How can a small protein settle onto a surface that mixes exposed hydrophobic groups with charges of both signs? This site on the BYS1 domain protein, built from strands and glycine-rich loops, poses that problem for a 67-residue minibinder.

Target: MHITTTLLTTASALLILPTLTAAAAGNAVVTNNCNTPIYLWSVGGSVGPRQTIAPGASYTEALHYDPASGGVALKITKTPDGLYDGSPQLNYAYTLDGAKTWYDLSSVFGDAFAGSVLSVKPSDTSCAKICWPNGVNPGGSQVKTCQAGSSEVLTVCAAAC

Starting binder: MITVRVKSEEGAILLEQFLKENNIPYEKEKRGKSTYFYIEDSEEQRELLKMFRKIRRLTKQDGMEIR

Predicted complex (target, then binder):
Amino acid sequence: MHITTTLLTTASALLILPTLTAAAAGNAVVTNNCNTPIYLWSVGGSVGPRQTIAPGASYTEALHYDPASGGVALKITKTPDGLYDGSPQLNYAYTLDGAKTWYDLSSVFGDAFAGSVLSVKPSDTSCAKICWPNGVNPGGSQVKTCQAGSSEVLTVCAAAC
Amino acid sequence: MITVRVKSEEGAILLEQFLKENNIPYEKEKRGKSTYFYIEDSEEQRELLKMFRKIRRLTKQDGMEIR
């Protein structure tokens, strides 16, 4: 009677479940190439504090989804109280929608940057730019999309699109 | 027929711009403080209007309802 002792090695298979991490979102950036200050409010479900962007400076915020409003508008004016005083407003809007960012450029109450170049450039160069060569809506769709990791850089008074 | 009610002047300006940019025919009617837009119904137009609502209408006061 041969008793064979089988050593059962329990291999603990470490199941490395892939962590479903949201890809790091890019940033929304507003660069002021004008020679005067511009004024910015980040508007979602509430109105953020006024940001003053000096010539040559930038404003940056992380791209995000605002659950109260569905998206964010960076509202930009040439007057310090321009959100409230009836001044022309440039609206640089975005929303983060899962793996995609949607971005858009529009104006209300006039064209704050008429006669200068406005550009929105994605850091992912496969994605569509927005180009307003005269600071006014050139026609056609101004809503674009890119992957969420791309940053979307608006330049006001840009040298070129 | 899609009916879009917009409660604010800013929202109505932005929606009209969007419709014109995309060559979407519409009728417009101001009723009190609201503006009503009437657009031919399609799945594509409903999805575009929902995206417009998210992107360009970012204050609670703009109120936009798609029917």

All structures and verdicts here come from computational prediction, not from measured binding. Each variant is made from, and compared with, the best design so far, called the incumbent.

## Variant 1

Problem: In binder helix 2, Q45 has no steady target contact, while R56 packs against target D104 and S106, forming a salt bridge with D104. True or false: Q45A with R56E weakens predicted binding.

Solution: True, it becomes far weaker, and the starting design stays. No reliable bound arrangement emerges. Placing a carboxylate beside target D104 probably turns attraction into repulsion, although Q45A could contribute.

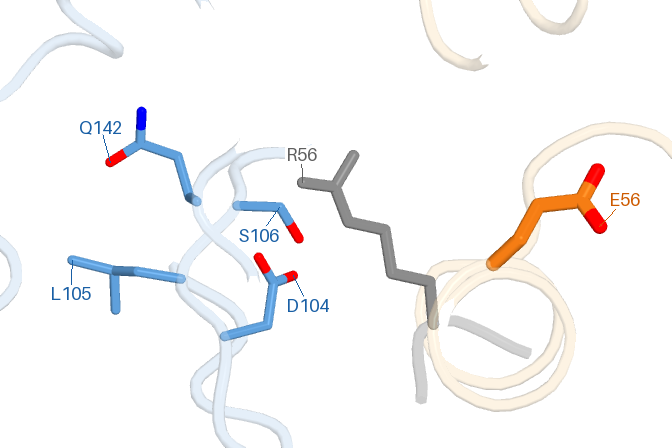
R56E near target D104 and S106, with the old side chain gray, the new orange and target residues blue. Only one of the repeated predictions is pictured each time, with dashes for its possible hydrogen bonds; only those that persist from model to model count as bonds in the text.

## Variant 2

Problem: Binder M51, in helix 2, rests against target W102; loop residue Q61 has no lasting partner. Tell me whether M51I with Q61G affects binding.

Solution: It seems to: predicted binding improves, and both substitutions are kept. I51 still meets target W102, G61 stays unengaged, and binder E21 gains contact with target G140. Branched isoleucine may fit the indole ring more firmly, but neither substitution is tested alone.

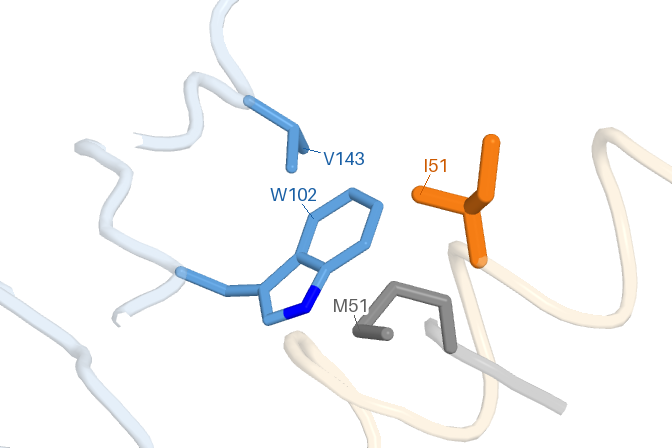
M51I beside target W102 and V143.

## Variant 3

Problem: Binder E43 and Q45, both in helix 2, make no consistent contact with the target. Any binding benefit from E43D with Q45H?

Solution: Yes, a predicted benefit, and this becomes the incumbent. Neither new residue engages the target, and binder L14 loses its packing against target V108. The contacts do not explain the gain.

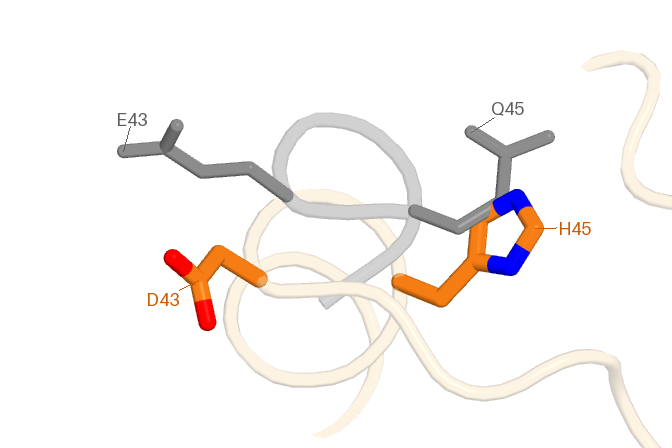
E43D and Q45H, with no target residue near enough to draw.

## Variant 4

Problem: Binder L14, in helix 1, only grazes target N91 and S106 through V108, while loop residue K60 lies against target G45. Is binding enhanced by L14F with K60Y?

Solution: No, predicted binding is greatly diminished, and the incumbent stands. The complex cannot be modelled with confidence. Either aromatic ring might crowd the interface, but their effects cannot be separated.

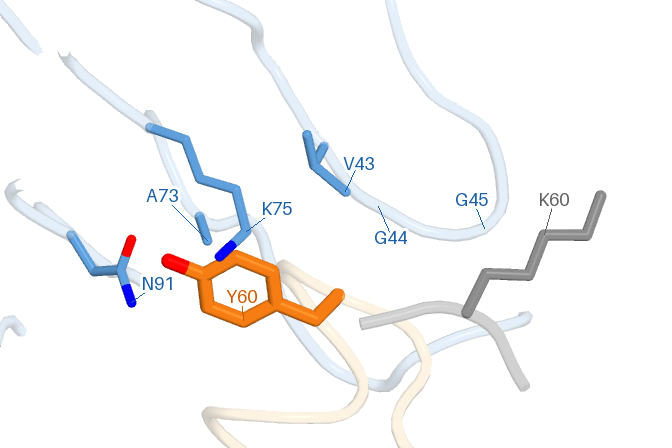
K60Y, laid onto the earlier design's pose, near target G45, A73 and K75.

## Variant 5

Problem: Binder Q17, in helix 1, hydrogen-bonds to the backbone of target S107, and binder K60 touches target G45. Rate Q17T with K60I as a modification.

Solution: Very harmful, the prediction says, so both are dropped. T17 merely brushes target N137, and I60 scarcely reaches target K75. Threonine is probably too short for the backbone bond, though losing K60, as in variant 4, may also matter.

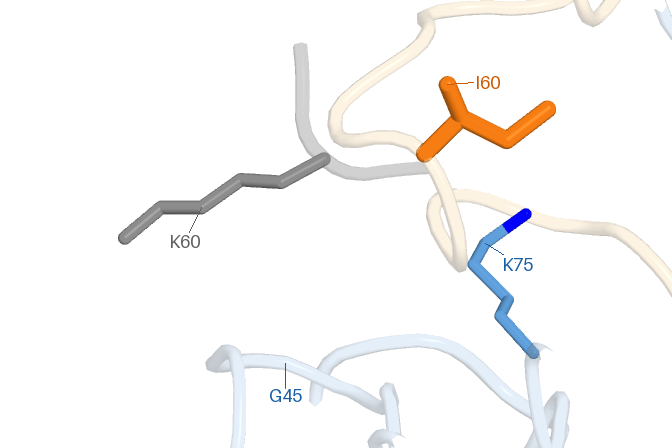
K60I near target G45 and K75.

## Variant 6

Problem: Binder R57, in the loop after helix 2, has no stable target partner. True or false: R57Y weakens predicted binding.

Solution: False, predicted binding strengthens, and Y57 joins the incumbent. The tyrosine finds no steady partner either. Binder E21 trades packing against target G140 for a backbone-to-backbone hydrogen bond with it, and binder E10 loses contact with target F109. The benefit may be indirect, perhaps through loop conformation.

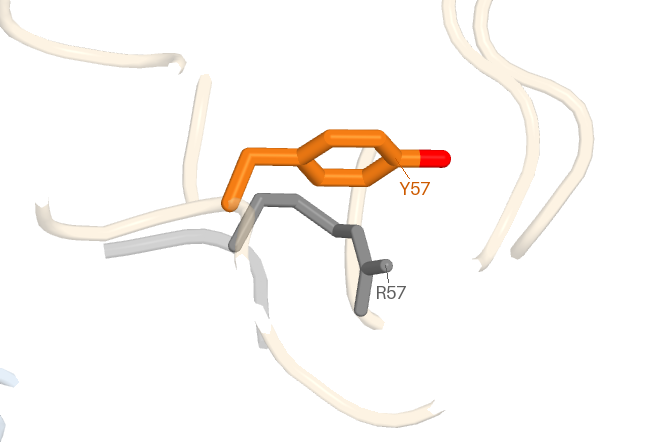
R57Y, with no target residue close enough to show.

## Variant 7

Problem: Binder L14 still only skims target N91 and S106 through V108. Tell me whether L14K affects binding.

Solution: It doesn't appear to in the prediction, so L14 stays. K14 hydrogen-bonds to target N91 and packs against it and target V108, while binder E9 gains contact with target F109. Repulsion from nearby target K75 plausibly cancels these gains.

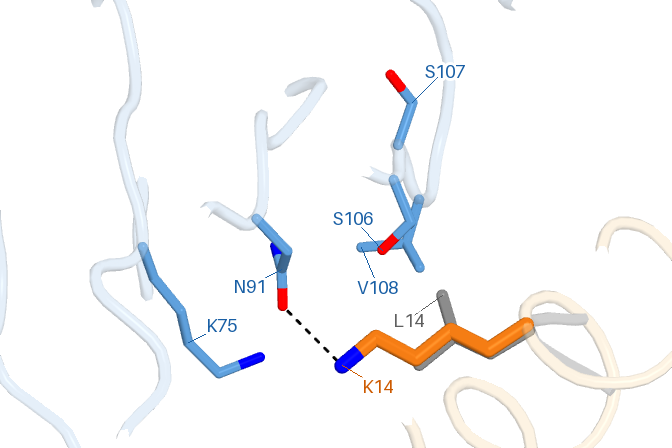
L14K among target K75, N91 and V108.

## Variant 8

Problem: Binder loop residue L58 covers target G71, V72 and A73. Any binding benefit from L58M?

Solution: No predicted benefit, no harm, and the incumbent remains. M58 keeps those contacts and adds target A93, while binder E21 regains packing against target G140. Methionine's extra reach may be offset by the cost of ordering a flexible chain.

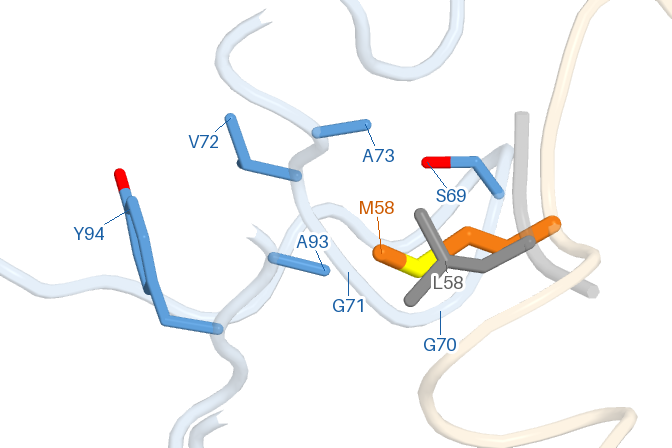
L58M beside target G71, V72, A73 and A93.

## Variant 9

Problem: Binder E9, in helix 1, grazes target F109. Binder K54, in helix 2, forms a salt bridge with target D97 and leans on target W102. Is binding enhanced by E9Q with K54R?

Solution: No, modelled binding is diminished, and neither is kept. Q9 packs against target F109 and R54 against target W102, but the bridge disappears and binder I55 loses target D104. Arginine preserves the charge but perhaps not the geometry; E9Q's share is unknown.

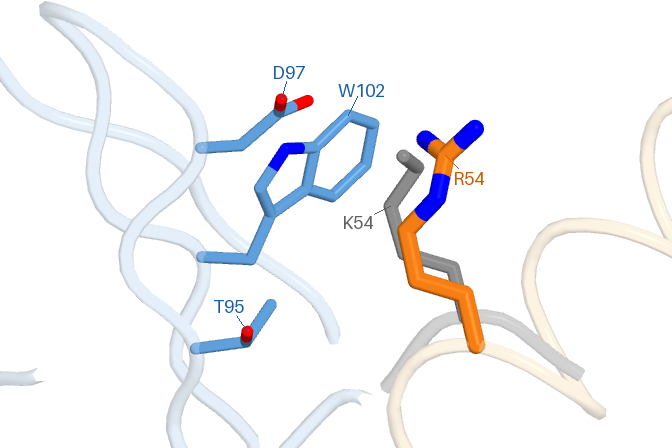
K54R near target T95, D97 and W102.

## Variant 10

Problem: Binder Q17 bonds to the target S107 backbone, and binder L58 sits on target G71 through A73. Rate Q17H with L58Y.

Solution: Most likely harmful, by prediction; the incumbent holds. H17 preserves the bond, and binder E10 regains target F109. Y58 contacts target A73, N91 and A93, leaving target G71 and V72. The ring may be too bulky for leucine's place, though histidine could share the blame.

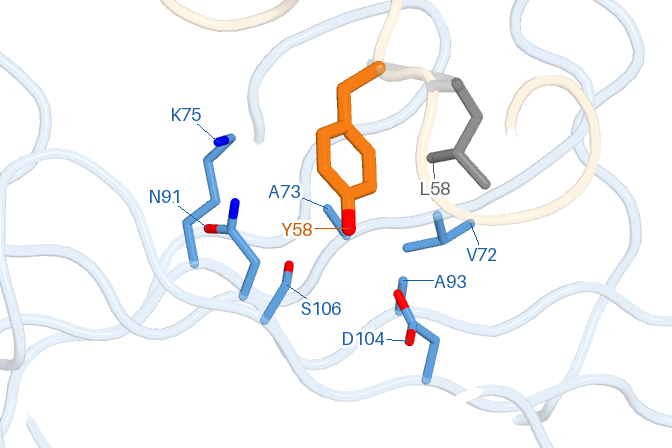
L58Y near target A73, N91 and A93.

## Variant 11

Problem: In binder helix 1, E10 forms a salt bridge with target K75 and touches target V108, while I13 covers target V108 and F109. True or false: E10D with I13M weakens predicted binding.

Solution: True, it becomes weaker, and both are discarded. D10 and M13 each contact target V108 and F109, and binder L14 and Q17 gain contacts, but the bridge is gone. Aspartate, one methylene shorter, probably cannot reach target K75, although methionine's effect is not isolated.

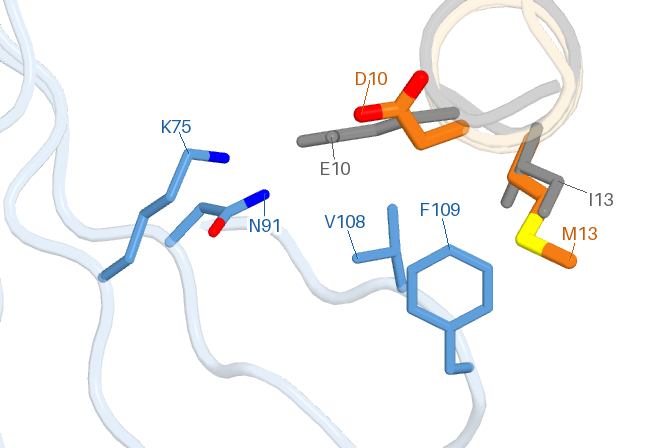
E10D and I13M near target K75, V108 and F109.

## Variant 12

Problem: Binder E21, in helix 1, hydrogen-bonds to target N137 and G140 and packs against target N137 and Q142. Binder R56 pairs with target D104 and touches target S106. Tell me whether E21D with R56M affects binding.

Solution: It seems to: predicted binding weakens sharply, so the incumbent stays. D21 keeps the bond to target N137 but only packs against target G140. M56 touches target D104 without balancing its charge. Binder I51, K54 and L58 each lose a contact, while binder L14 and F18 gain some. Together with variant 1, this suggests the R56 bridge matters, though neither variant isolates it.

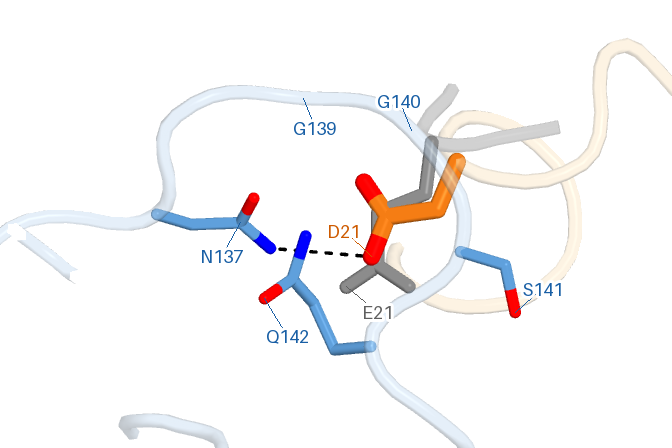
E21D beside target N137, G140 and Q142.

## Variant 13

Problem: Binder K54 pairs with target D97 and lies against target W102. Any binding benefit from K54E?

Solution: None. It's a predicted liability, and K54 stays. E54 loses both contacts and only brushes target G70. This lone substitution supports the inference that lysine supplies both a complementary charge and a hydrocarbon stem for the indole.

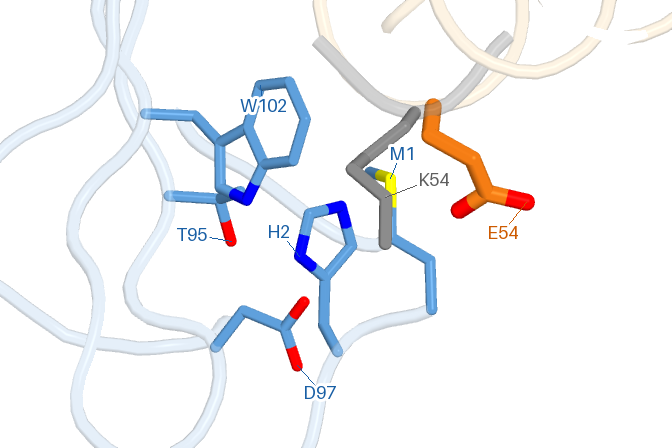
K54E near target D97 and W102.

## Variant 14

Problem: Binder L58 makes nonpolar contact with target G71, V72 and A73. Is binding enhanced by L58Q?

Solution: No, computed binding is essentially unaltered, and leucine remains. Q58 packs against target G71 and V72 and hydrogen-bonds to the backbones of target V72 and Y94. Those bonds may just repay the cost of stripping water from the amide.

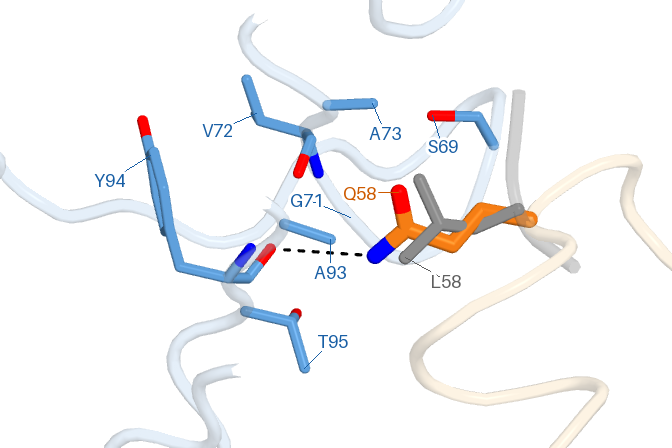
L58Q beside target G71, V72 and Y94.

## Variant 15

Problem: Binder I13 rests on target V108 and F109, and binder L58 on target G71 through A73. Rate I13N with L58I.

Solution: Harmful to predicted binding, most likely, and neither is adopted. I58 retains leucine's partners, whereas N13 loses target F109. Binder E10 picks up that ring, and binder K60 gains target V47. Reduced hydrophobic cover at position 13 is the likelier cause, though unproven.

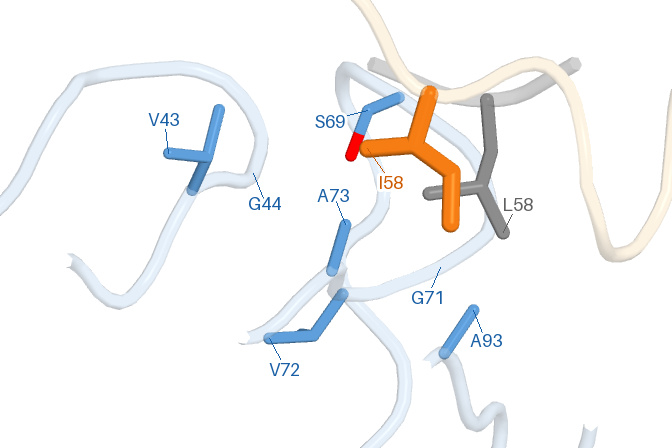
L58I near target G71, V72 and A73.

## Variant 16

Problem: Binder I55, in helix 2, nestles among target A93, Y94, T95, W102, D104 and V143. True or false: I55Y weakens predicted binding.

Solution: True, it becomes weaker, and I55 is retained. Y55 packs against target T95, D97 and W102, hydrogen-bonding to the latter two. Binder L14 and R56 gain contacts, but binder I51 and K54 lose target W102, and binder L58 loses target A73. The large ring apparently disrupts its neighbours' packing.

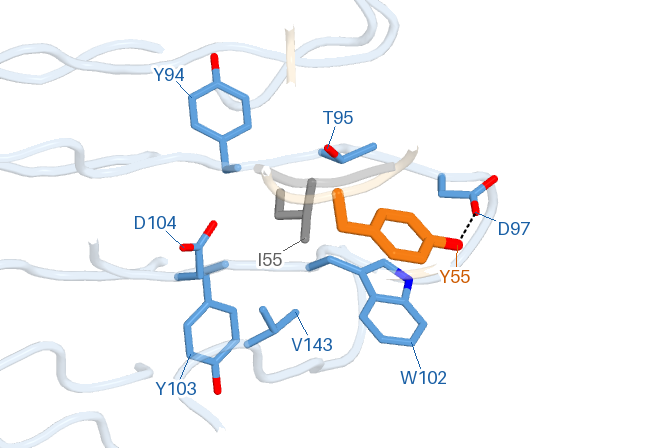
I55Y among target T95, D97 and W102.

## What the target wants

The best design carries E43D, Q45H, M51I, R57Y and Q61G. It is predicted to bind far better than the start, with a confidently modelled interface, although only I51 among these steadily touches the target.

Final binder: MITVRVKSEEGAILLEQFLKENNIPYEKEKRGKSTYFYIEDSDEHRELLKIFRKIRYLTKGDGMEIR

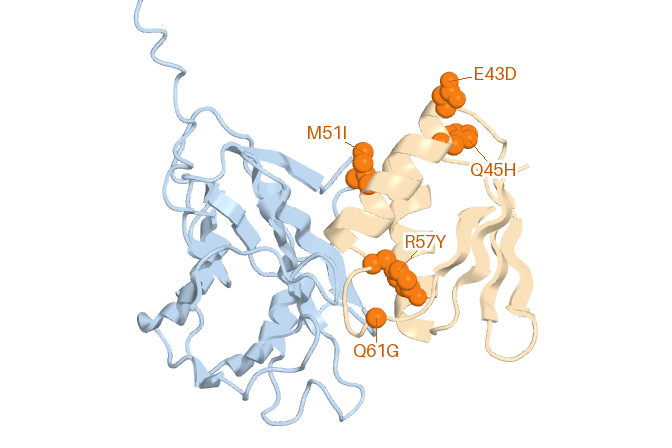
The final complex, with the target pale blue, the binder pale orange and side chains that differ from the start as orange spheres.

The predictions favor three salt bridges with suitable reach: binder E10, K54 and R56 to target K75, D97 and D104, respectively. They also favor compact hydrophobic side chains, with binder I13 on target V108 and F109, and binder I51 and I55 around target W102 and V143. Long polar side chains complete the interface, binder Q17 bonding to the target S107 backbone and binder E21 to target N137. Binder position 58 accepts leucine, methionine or glutamine.

The predictions argue most directly against an acid at binder position 54 and tyrosine at 55. Paired substitutions also caution against removing the binder's charge at 56 or 60, shortening 10, 17 or 21, making 13 polar, or putting aromatic rings at 14 or 58.